# Side-chain changes in a nanobody against an OmpH family protein

The starting design is a 125-residue nanobody (VHH) that takes up no well-defined position on its target, a bacterial OmpH family outer membrane protein. All structures and binding effects here are computed, and would need experiments to confirm them.

Target sequence: MQKKKDAMQQKLDERQSKLVQFKKELDKQSMMLSMDAKEDKAKEFERQRREFKYFYDDLVQQMRKTELEAKKKLVRELEKVISKIGKEGKYDLILERRTSGIMHYSKALDITDEVTKAYDRSKQ

Starting design: QVQLQESGGGLVQAGGSLRLSCAASGRTSSLIAMGWFRQAPGKEREFVAAITLAFGSPKYVDSVKGRFTISRDNSKNTVYLEMNSLKPEDTAVYYCGAIDSYLFNLNDPSNYGYWGQGTQVTVSS

This is the structural model for those sequences.
Amino acid sequence: MQKKKDAMQQKLDERQSKLVQFKKELDKQSMMLSMDAKEDKAKEFERQRREFKYFYDDLVQQMRKTELEAKKKLVRELEKVISKIGKEGKYDLILERRTSGIMHYSKALDITDEVTKAYDRSKQ
Amino acid sequence: QVQLQESGGGLVQAGGSLRLSCAASGRTSSLIAMGWFRQAPGKEREFVAAITLAFGSPKYVDSVKGRFTISRDNSKNTVYLEMNSLKPEDTAVYYCGAIDSYLFNLNDPSNYGYWGQGTQVTVSS
């Protein structure tokens, strides 16, 4: 996950460098430009800035989609592990504590560590 | 439009640890990066660490690499600076800054459009 984030950040950095360079050249030339030329350059800078914003937002959205798919995969893998534990331990019901509306339970019924260990073994 | 509030500063012995926090409020959805700078008496404000908010990519000044860690929370409105193995040379007022422009260099203070009021960190020998 972090390698993919680093690669996306590198793409942003490369494209941002081009926009920064354009702005530097515009500022350097601004004293020598007519009012019409300043307006034309400002419009072009705003166009490039908007294109970079879309590029930035698109990369952020791609990353969020990738994270969601990874989370869904993790949930599906955990469901398989939990189902196996439920069958082997002959549990009638297994609930996730935070989302199930449980207001009290015995700590002896908490199988979180067993599930974590089983999941880790399934990933070797 | 954006307000930054630092916290977590204080007095600590050399070798100790502190955790600075910077909470952003206001129009925070426009923020691209946040960072930490520090200013010792008689010196210019110097870059310490910064992080991009979308992908969490950190940057550090060399003198703090391996000792300081910058991170952000899931909301991307708060950044943290975990400072370990503190030295007397780390004594300064630490400022949180934020960038809301796509044109930036993380270690250039002129690229930061918003600043907090600062929090004092004092490391005694």

Numbering is sequential along each chain, without an antibody numbering scheme. Each variant is built on and compared with the template, the best design so far. Changed residues always belong to the binder.

## F55Y and F104L

Phe55 in CDR2 gains a hydroxyl and Phe104 in CDR3 loses its ring; neither has known contacts. This variant is predicted to bind the target worse. It also lacks a reliable pose, so the cause is unclear.

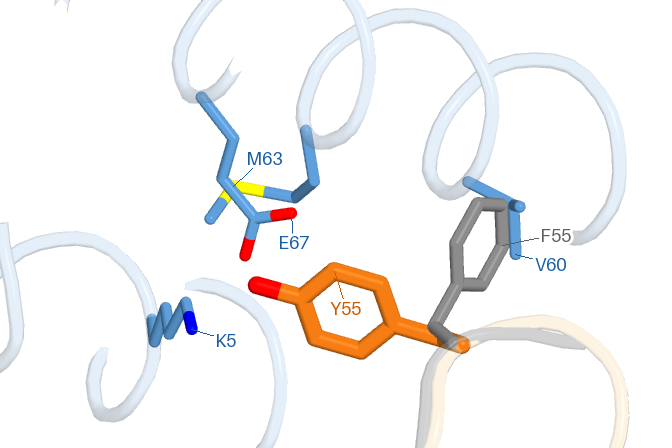
F55Y near target Lys5, Val60 and Met63, with the template overlaid on the variant's pose, the old side chain gray, the new orange and target residues blue. In every panel, a dashed line is a polar contact in that particular model; the description keeps to bonds found in a majority of the models.

## A54E and L103T

Ala54 in CDR2 becomes acidic and Leu103 in CDR3 smaller and polar. Binding is expected to decrease relative to the template. No dependable interface emerges to explain why.

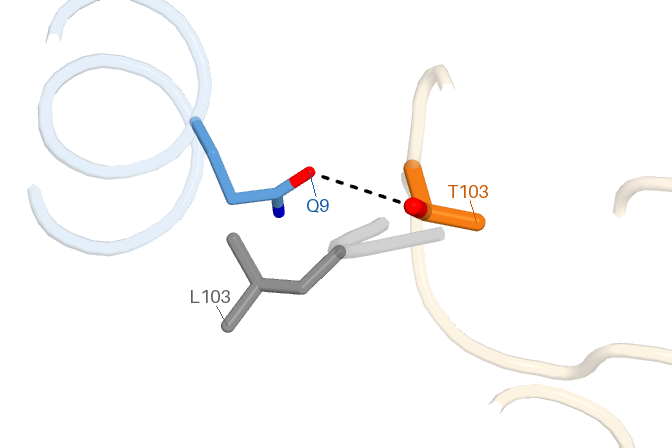
L103T near target Gln9, with the template overlaid on the variant's pose.

## A54V and F104I

Both Ala54 and Phe104 become branched aliphatic residues. Predicted binding drops, and the binder's placement remains uncertain.

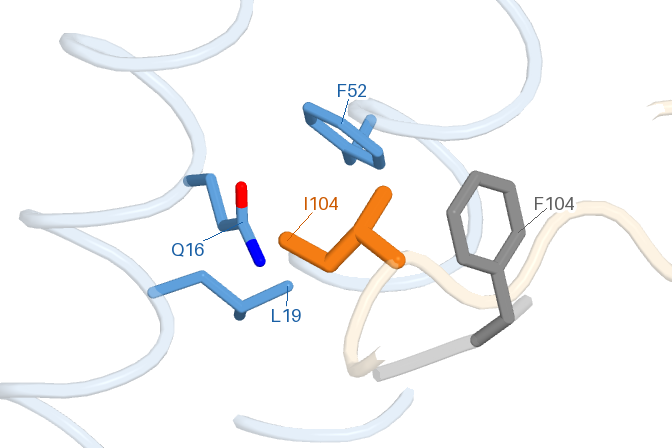
F104I near target Gln16, Leu19 and Phe52, with the template overlaid on the variant's pose.

## S57D and Y102F

Ser57 in CDR2 takes a negative charge, and Tyr102 in CDR3 loses its hydroxyl. The binder is expected to bind less tightly. Again there are no trustworthy contacts to interpret, and the starting design remains the template.

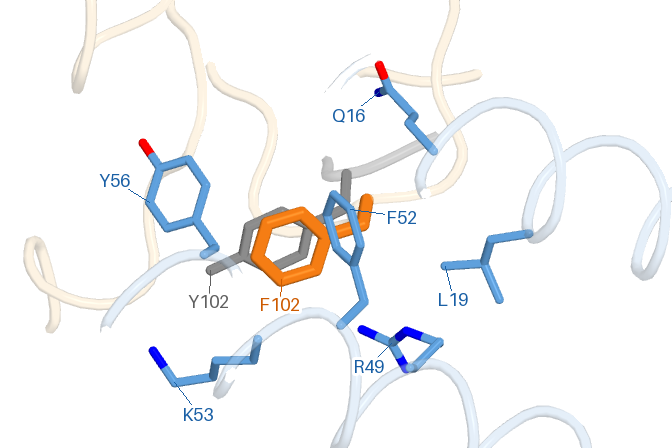
Y102F near target Gln16, Phe52, Lys53 and Tyr56.

## S101D and L103I

These CDR3 changes make Ser101 acidic and move the branch of Leu103 toward the backbone. The variant is predicted to bind better and becomes the template.

A defined pose appears on the target's helices. Asp101 forms a salt bridge with target Arg49, while Ile103 rests against target Leu19, Val20 and Phe45. A charge pair beside a hydrophobic contact plausibly anchors the loop, though their contributions cannot be separated.

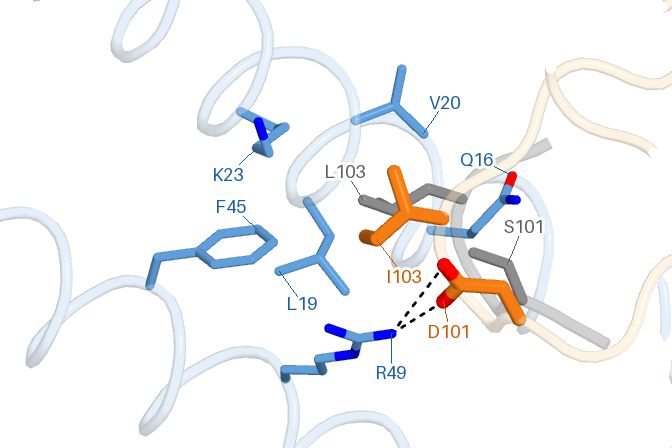
L103I and S101D near target Leu19, Val20, Phe45 and Arg49.

## P58A and N111D

Neither Pro58 in CDR2 nor Asn111 in CDR3 makes lasting contact with the target. Binding is expected to stay about level. The replacements find no partners either, and the template is unchanged.

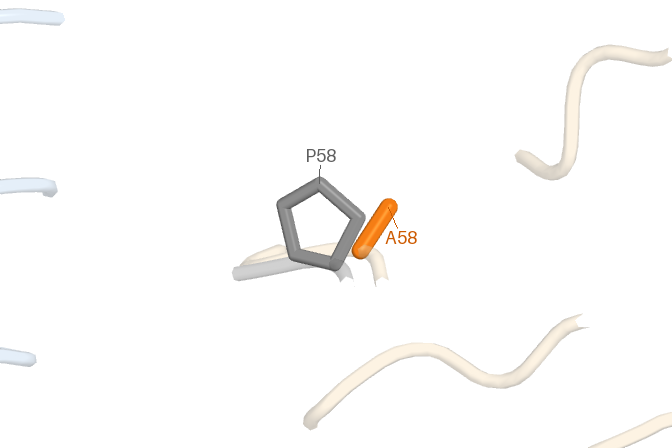
P58A, with no target residue close enough to draw.

## I32K, L106E and N107A

Ile32 in CDR1 lies against target Tyr56, whereas Leu106 and Asn107 in CDR3 have no regular partners. Predicted binding rises sharply, and all three changes are carried forward.

Lys32 still meets target Tyr56, perhaps through its long hydrocarbon stem, and Glu106 and Ala107 stay out of contact. The gains lie elsewhere: binder Tyr102 hydrogen-bonds to target Asp57, and binder Ile103 reaches target Arg49. CDR3 may be better seated, but no single change can take the credit.

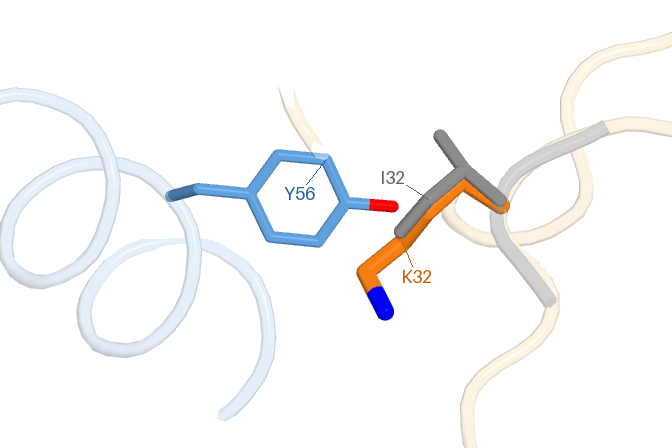
I32K beside target Tyr56.

## F55Y and Y102F

Phe55 nestles among target Lys5, Met8, Gln9, Leu12, Leu59, Val60 and Met63. Tyr102 lies against target Phe52, Lys53, Tyr56 and Asp57, hydrogen-bonding to Asp57 and, through a backbone bond, to Gln16. With a hydroxyl added to one ring and removed from the other, the binder is expected to bind far less tightly.

The pose becomes unreliable. The variant may both push a polar group into a largely hydrophobic patch and sacrifice the bond to target Asp57.

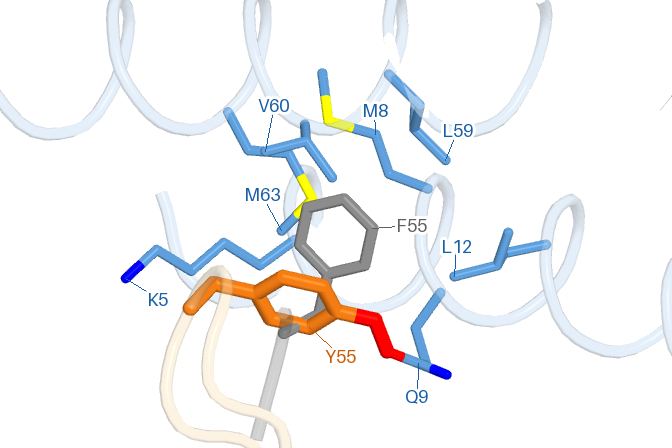
F55Y among target Met8, Leu12, Leu59, Val60 and Met63.

## T52I and F55W

Thr52 in CDR2 touches and hydrogen-bonds to target Gln9, near the patch occupied by Phe55. This variant is predicted to bind much worse.

Ile52 only grazes target Gln9 and Tyr56. Trp55 keeps target Leu12, Val60 and Met63 and adds Tyr56, but no longer packs against Lys5, Met8 or Leu59. Both Trp55 and binder Ser57 gain hydrogen bonds to target Gln9, which apparently cannot make up for a poorer fit.

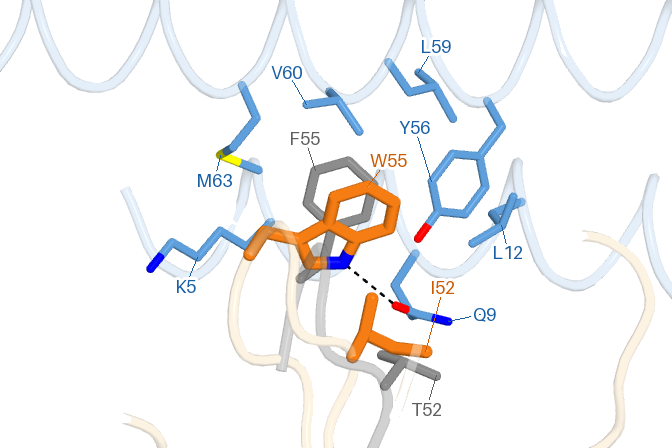
F55W and T52I near target Gln9, Leu12, Tyr56, Val60 and Met63.

## K32V, F55V and Y102D

Lys32 touches target Tyr56, and Phe55 and Tyr102 make the binder's broadest contacts. Binding is expected to decrease steeply, and no clear pose survives. Losing both rings probably removes too much packing, and Asp102 could also repel target Asp57.

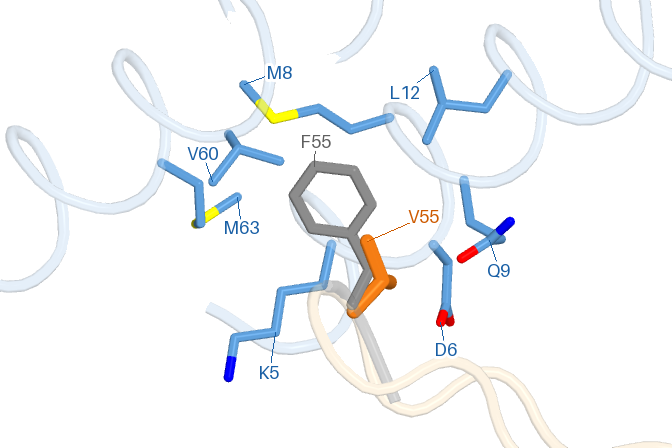
F55V near target Met8, Leu12, Val60 and Met63, with the variant overlaid on the template's pose.

## D101K, Y102F and F104W

Asp101 pairs with target Arg49, Tyr102 bonds to target Asp57 and Gln16, and Phe104 leans on that same glutamine. Predicted binding drops heavily.

The binder shifts. Lys101 has no steady partner, and Phe102 packs against target Arg49, Phe52 and Lys53 without the former hydrogen bonds. Trp104 reaches target Leu19, Lys23 and Phe45, with a backbone bond to Gln16. Binder Lys32 and Thr52 lose their contacts, while new ones include a salt bridge from binder Lys59 to target Asp13. Reversing the charge beside target Arg49 may help dislodge CDR3.

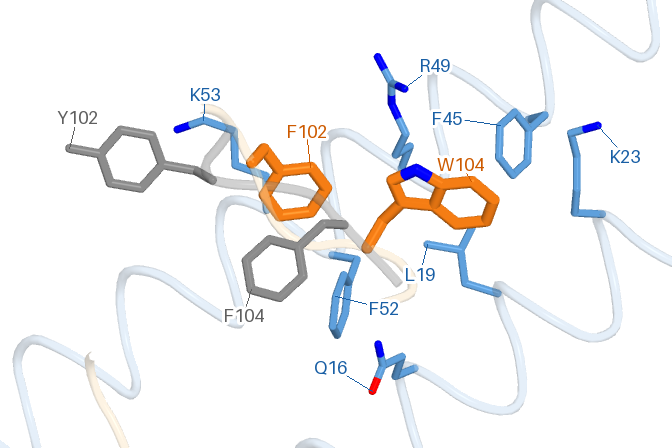
Y102F and F104W near target Gln16, Leu19, Arg49 and Phe52, with the template overlaid on the variant's pose.

## T52P and S57A

Thr52 and Ser57 both touch target Gln9. With their hydroxyls gone, the binder is expected to bind much less tightly.

Pro52 loses contact, Ala57 only brushes target Gln9, and binder Phe55 lets go of target Lys5 and Met8. Proline's constrained backbone may distort CDR2, although the two changes are not tested apart.

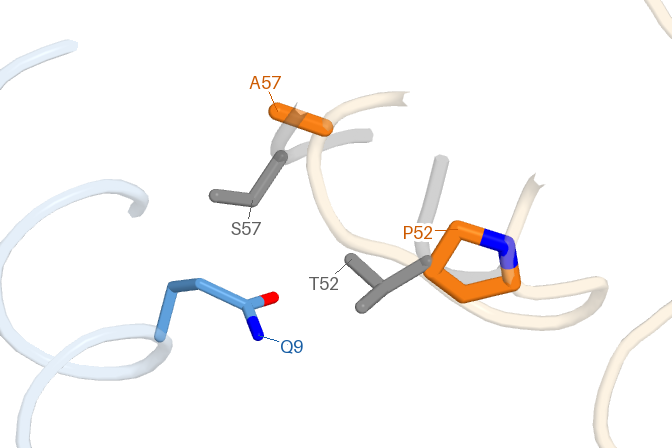
T52P and S57A beside target Gln9.

## K32S, Y102L and I103S

Lys32 and Tyr102 share target Tyr56, while Ile103 covers target Leu19, Val20, Phe45 and Arg49. This variant is predicted to bind far worse. It has no settled pose, plausibly because the smaller side chains give up much of the packing along with the bond to target Asp57.

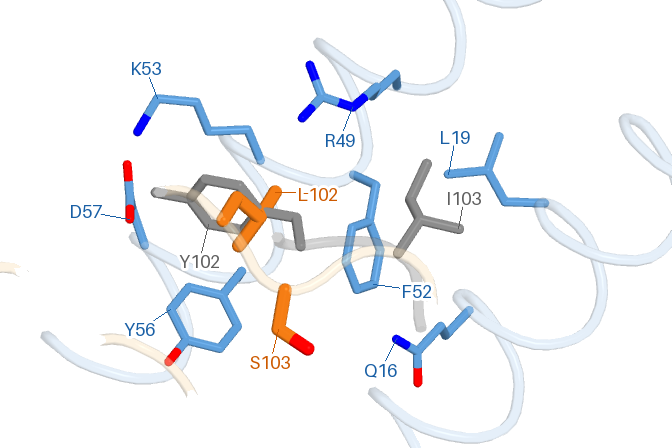
Y102L and I103S near target Leu19, Arg49, Phe52, Tyr56 and Asp57.

## S29F and S110D

Ser29 in CDR1 and Ser110 in CDR3 make no consistent target contact. Binding is expected to remain about level. Neither the new ring nor the new charge engages the target, and the template stands.

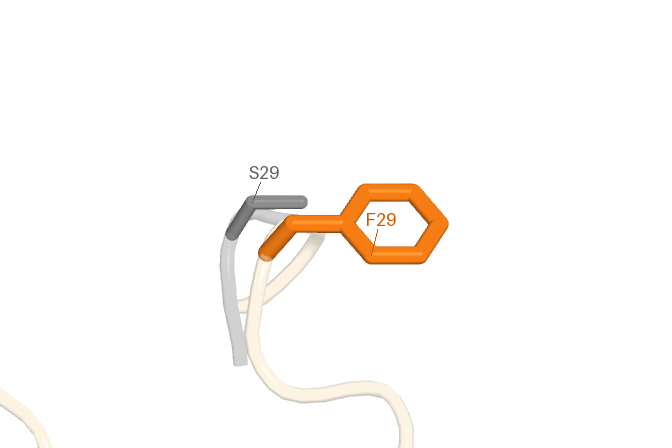
S29F, with no target residue near enough to show.

## T52Y and A54M

Thr52 bonds to target Gln9, and Ala54 just skims target Tyr56 and Val60. With both enlarged, predicted binding falls sharply.

Tyr52 touches target Gln9 without the hydrogen bond. Met54 spreads over target Leu12, Tyr56, Leu59 and Val60, while binder Phe55 loses Val60. The added bulk may compete with Phe55 for the same surface.

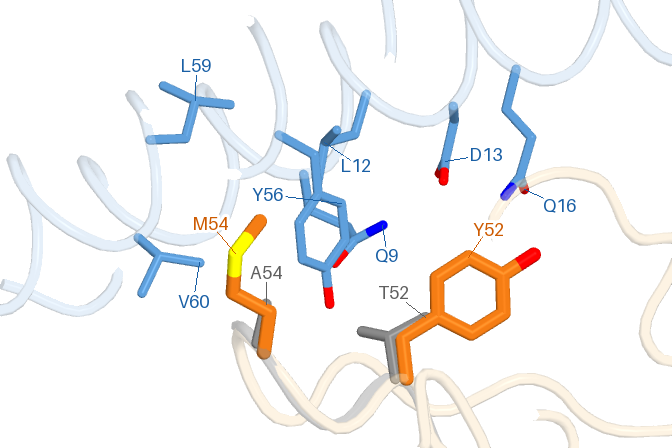
A54M and T52Y near target Gln9, Leu12, Tyr56, Leu59 and Val60.

## A54L, S57T and D101G

Ala54 sits at the edge of target Tyr56 and Val60, Ser57 touches target Gln9, and Asp101 pairs with target Arg49. The binder is expected to bind far less tightly, and its placement becomes uncertain. Crowding in CDR2, removal of the CDR3 charge, or both could be responsible.

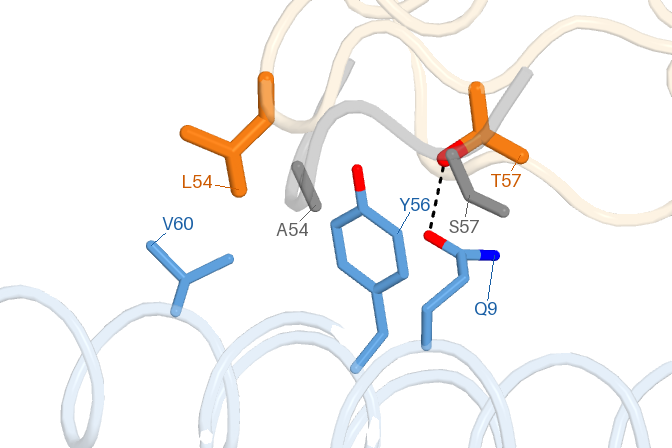
A54L and S57T near target Gln9, Tyr56 and Val60.

## T52L and N111D

Thr52 hydrogen-bonds to target Gln9, while Asn111 has no steady partner. This variant is predicted to bind better and becomes the template.

Leu52 packs against target Gln9 without the hydrogen bond. Binder Ala54 now settles onto target Tyr56, and binder Lys59 forms a salt bridge with target Asp13. Asp111 makes no lasting contact, and N111D made little predicted difference alongside P58A, so T52L is the likelier cause. Leucine's shape may seat CDR2 in a way that isoleucine, proline and tyrosine do not, though each of those came with another interface change.

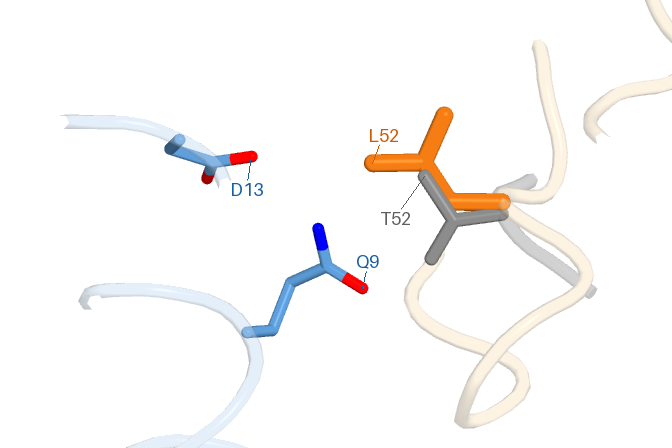
T52L near target Gln9 and Asp13.

## Y102R and N105S

Tyr102 holds its place between target Phe52, Lys53, Tyr56 and Asp57, while Asn105 in CDR3 only grazes target Val20. Binding is expected to decrease greatly.

The pose shifts, and Arg102 pairs with target Glu46 but lies close to the like-charged Arg49. Ser105 remains marginal. Binder Asp101 loses its salt bridge, and Leu52 and Ala54 lose their packing. New contacts, including one from binder Lys32 to target Asp57, apparently do not compensate.

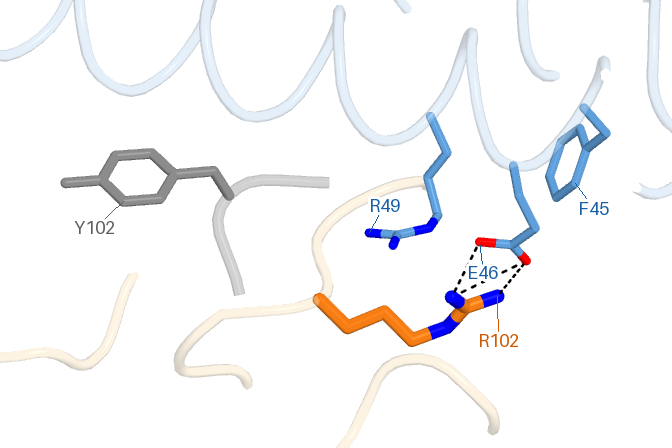
Y102R near target Phe45, Glu46 and Arg49, with the template overlaid on the variant's pose.

## The resulting design

The best design carries I32K, T52L, S101D, L103I, L106E, N107A and N111D. It is predicted to bind far better than the starting design, with moderate confidence in the modelled interface.

Final sequence: QVQLQESGGGLVQAGGSLRLSCAASGRTSSLKAMGWFRQAPGKEREFVAAILLAFGSPKYVDSVKGRFTISRDNSKNTVYLEMNSLKPEDTAVYYCGAIDDYIFNEADPSDYGYWGQGTQVTVSS

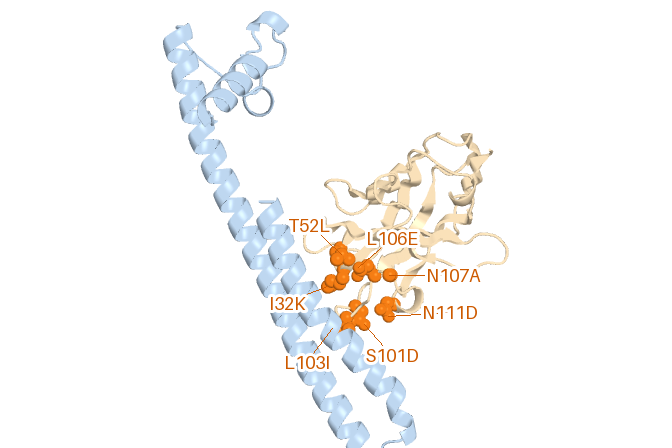
The final complex, with the target pale blue, the binder pale orange and the changed side chains as orange spheres.

## What this target wants from a binder

The predictions favor two aromatic anchors: phenylalanine at binder position 55, on the patch around target Met8, Leu12, Leu59, Val60 and Met63, and tyrosine at 102, packing against target Phe52, Lys53 and Tyr56 and bonding to Asp57. Beside the tyrosine, they favor an acidic residue at 101 for target Arg49 and isoleucine at 103 for target Leu19 and Val20.

Supporting contacts come from binder Leu52 and Ser57 on target Gln9, Lys32 and a small Ala54 on target Tyr56, Lys59 on target Asp13, and Phe104 on target Gln16. Binder positions 29, 58, 110 and 111 appear tolerant.

The predictions argue against replacing either anchor, enlarging position 54, putting proline at 52, or bringing positive charge near target Arg49. Extra contacts are of little predicted value when they displace the anchors. Every variant combines changes, so these single-position preferences remain inferences.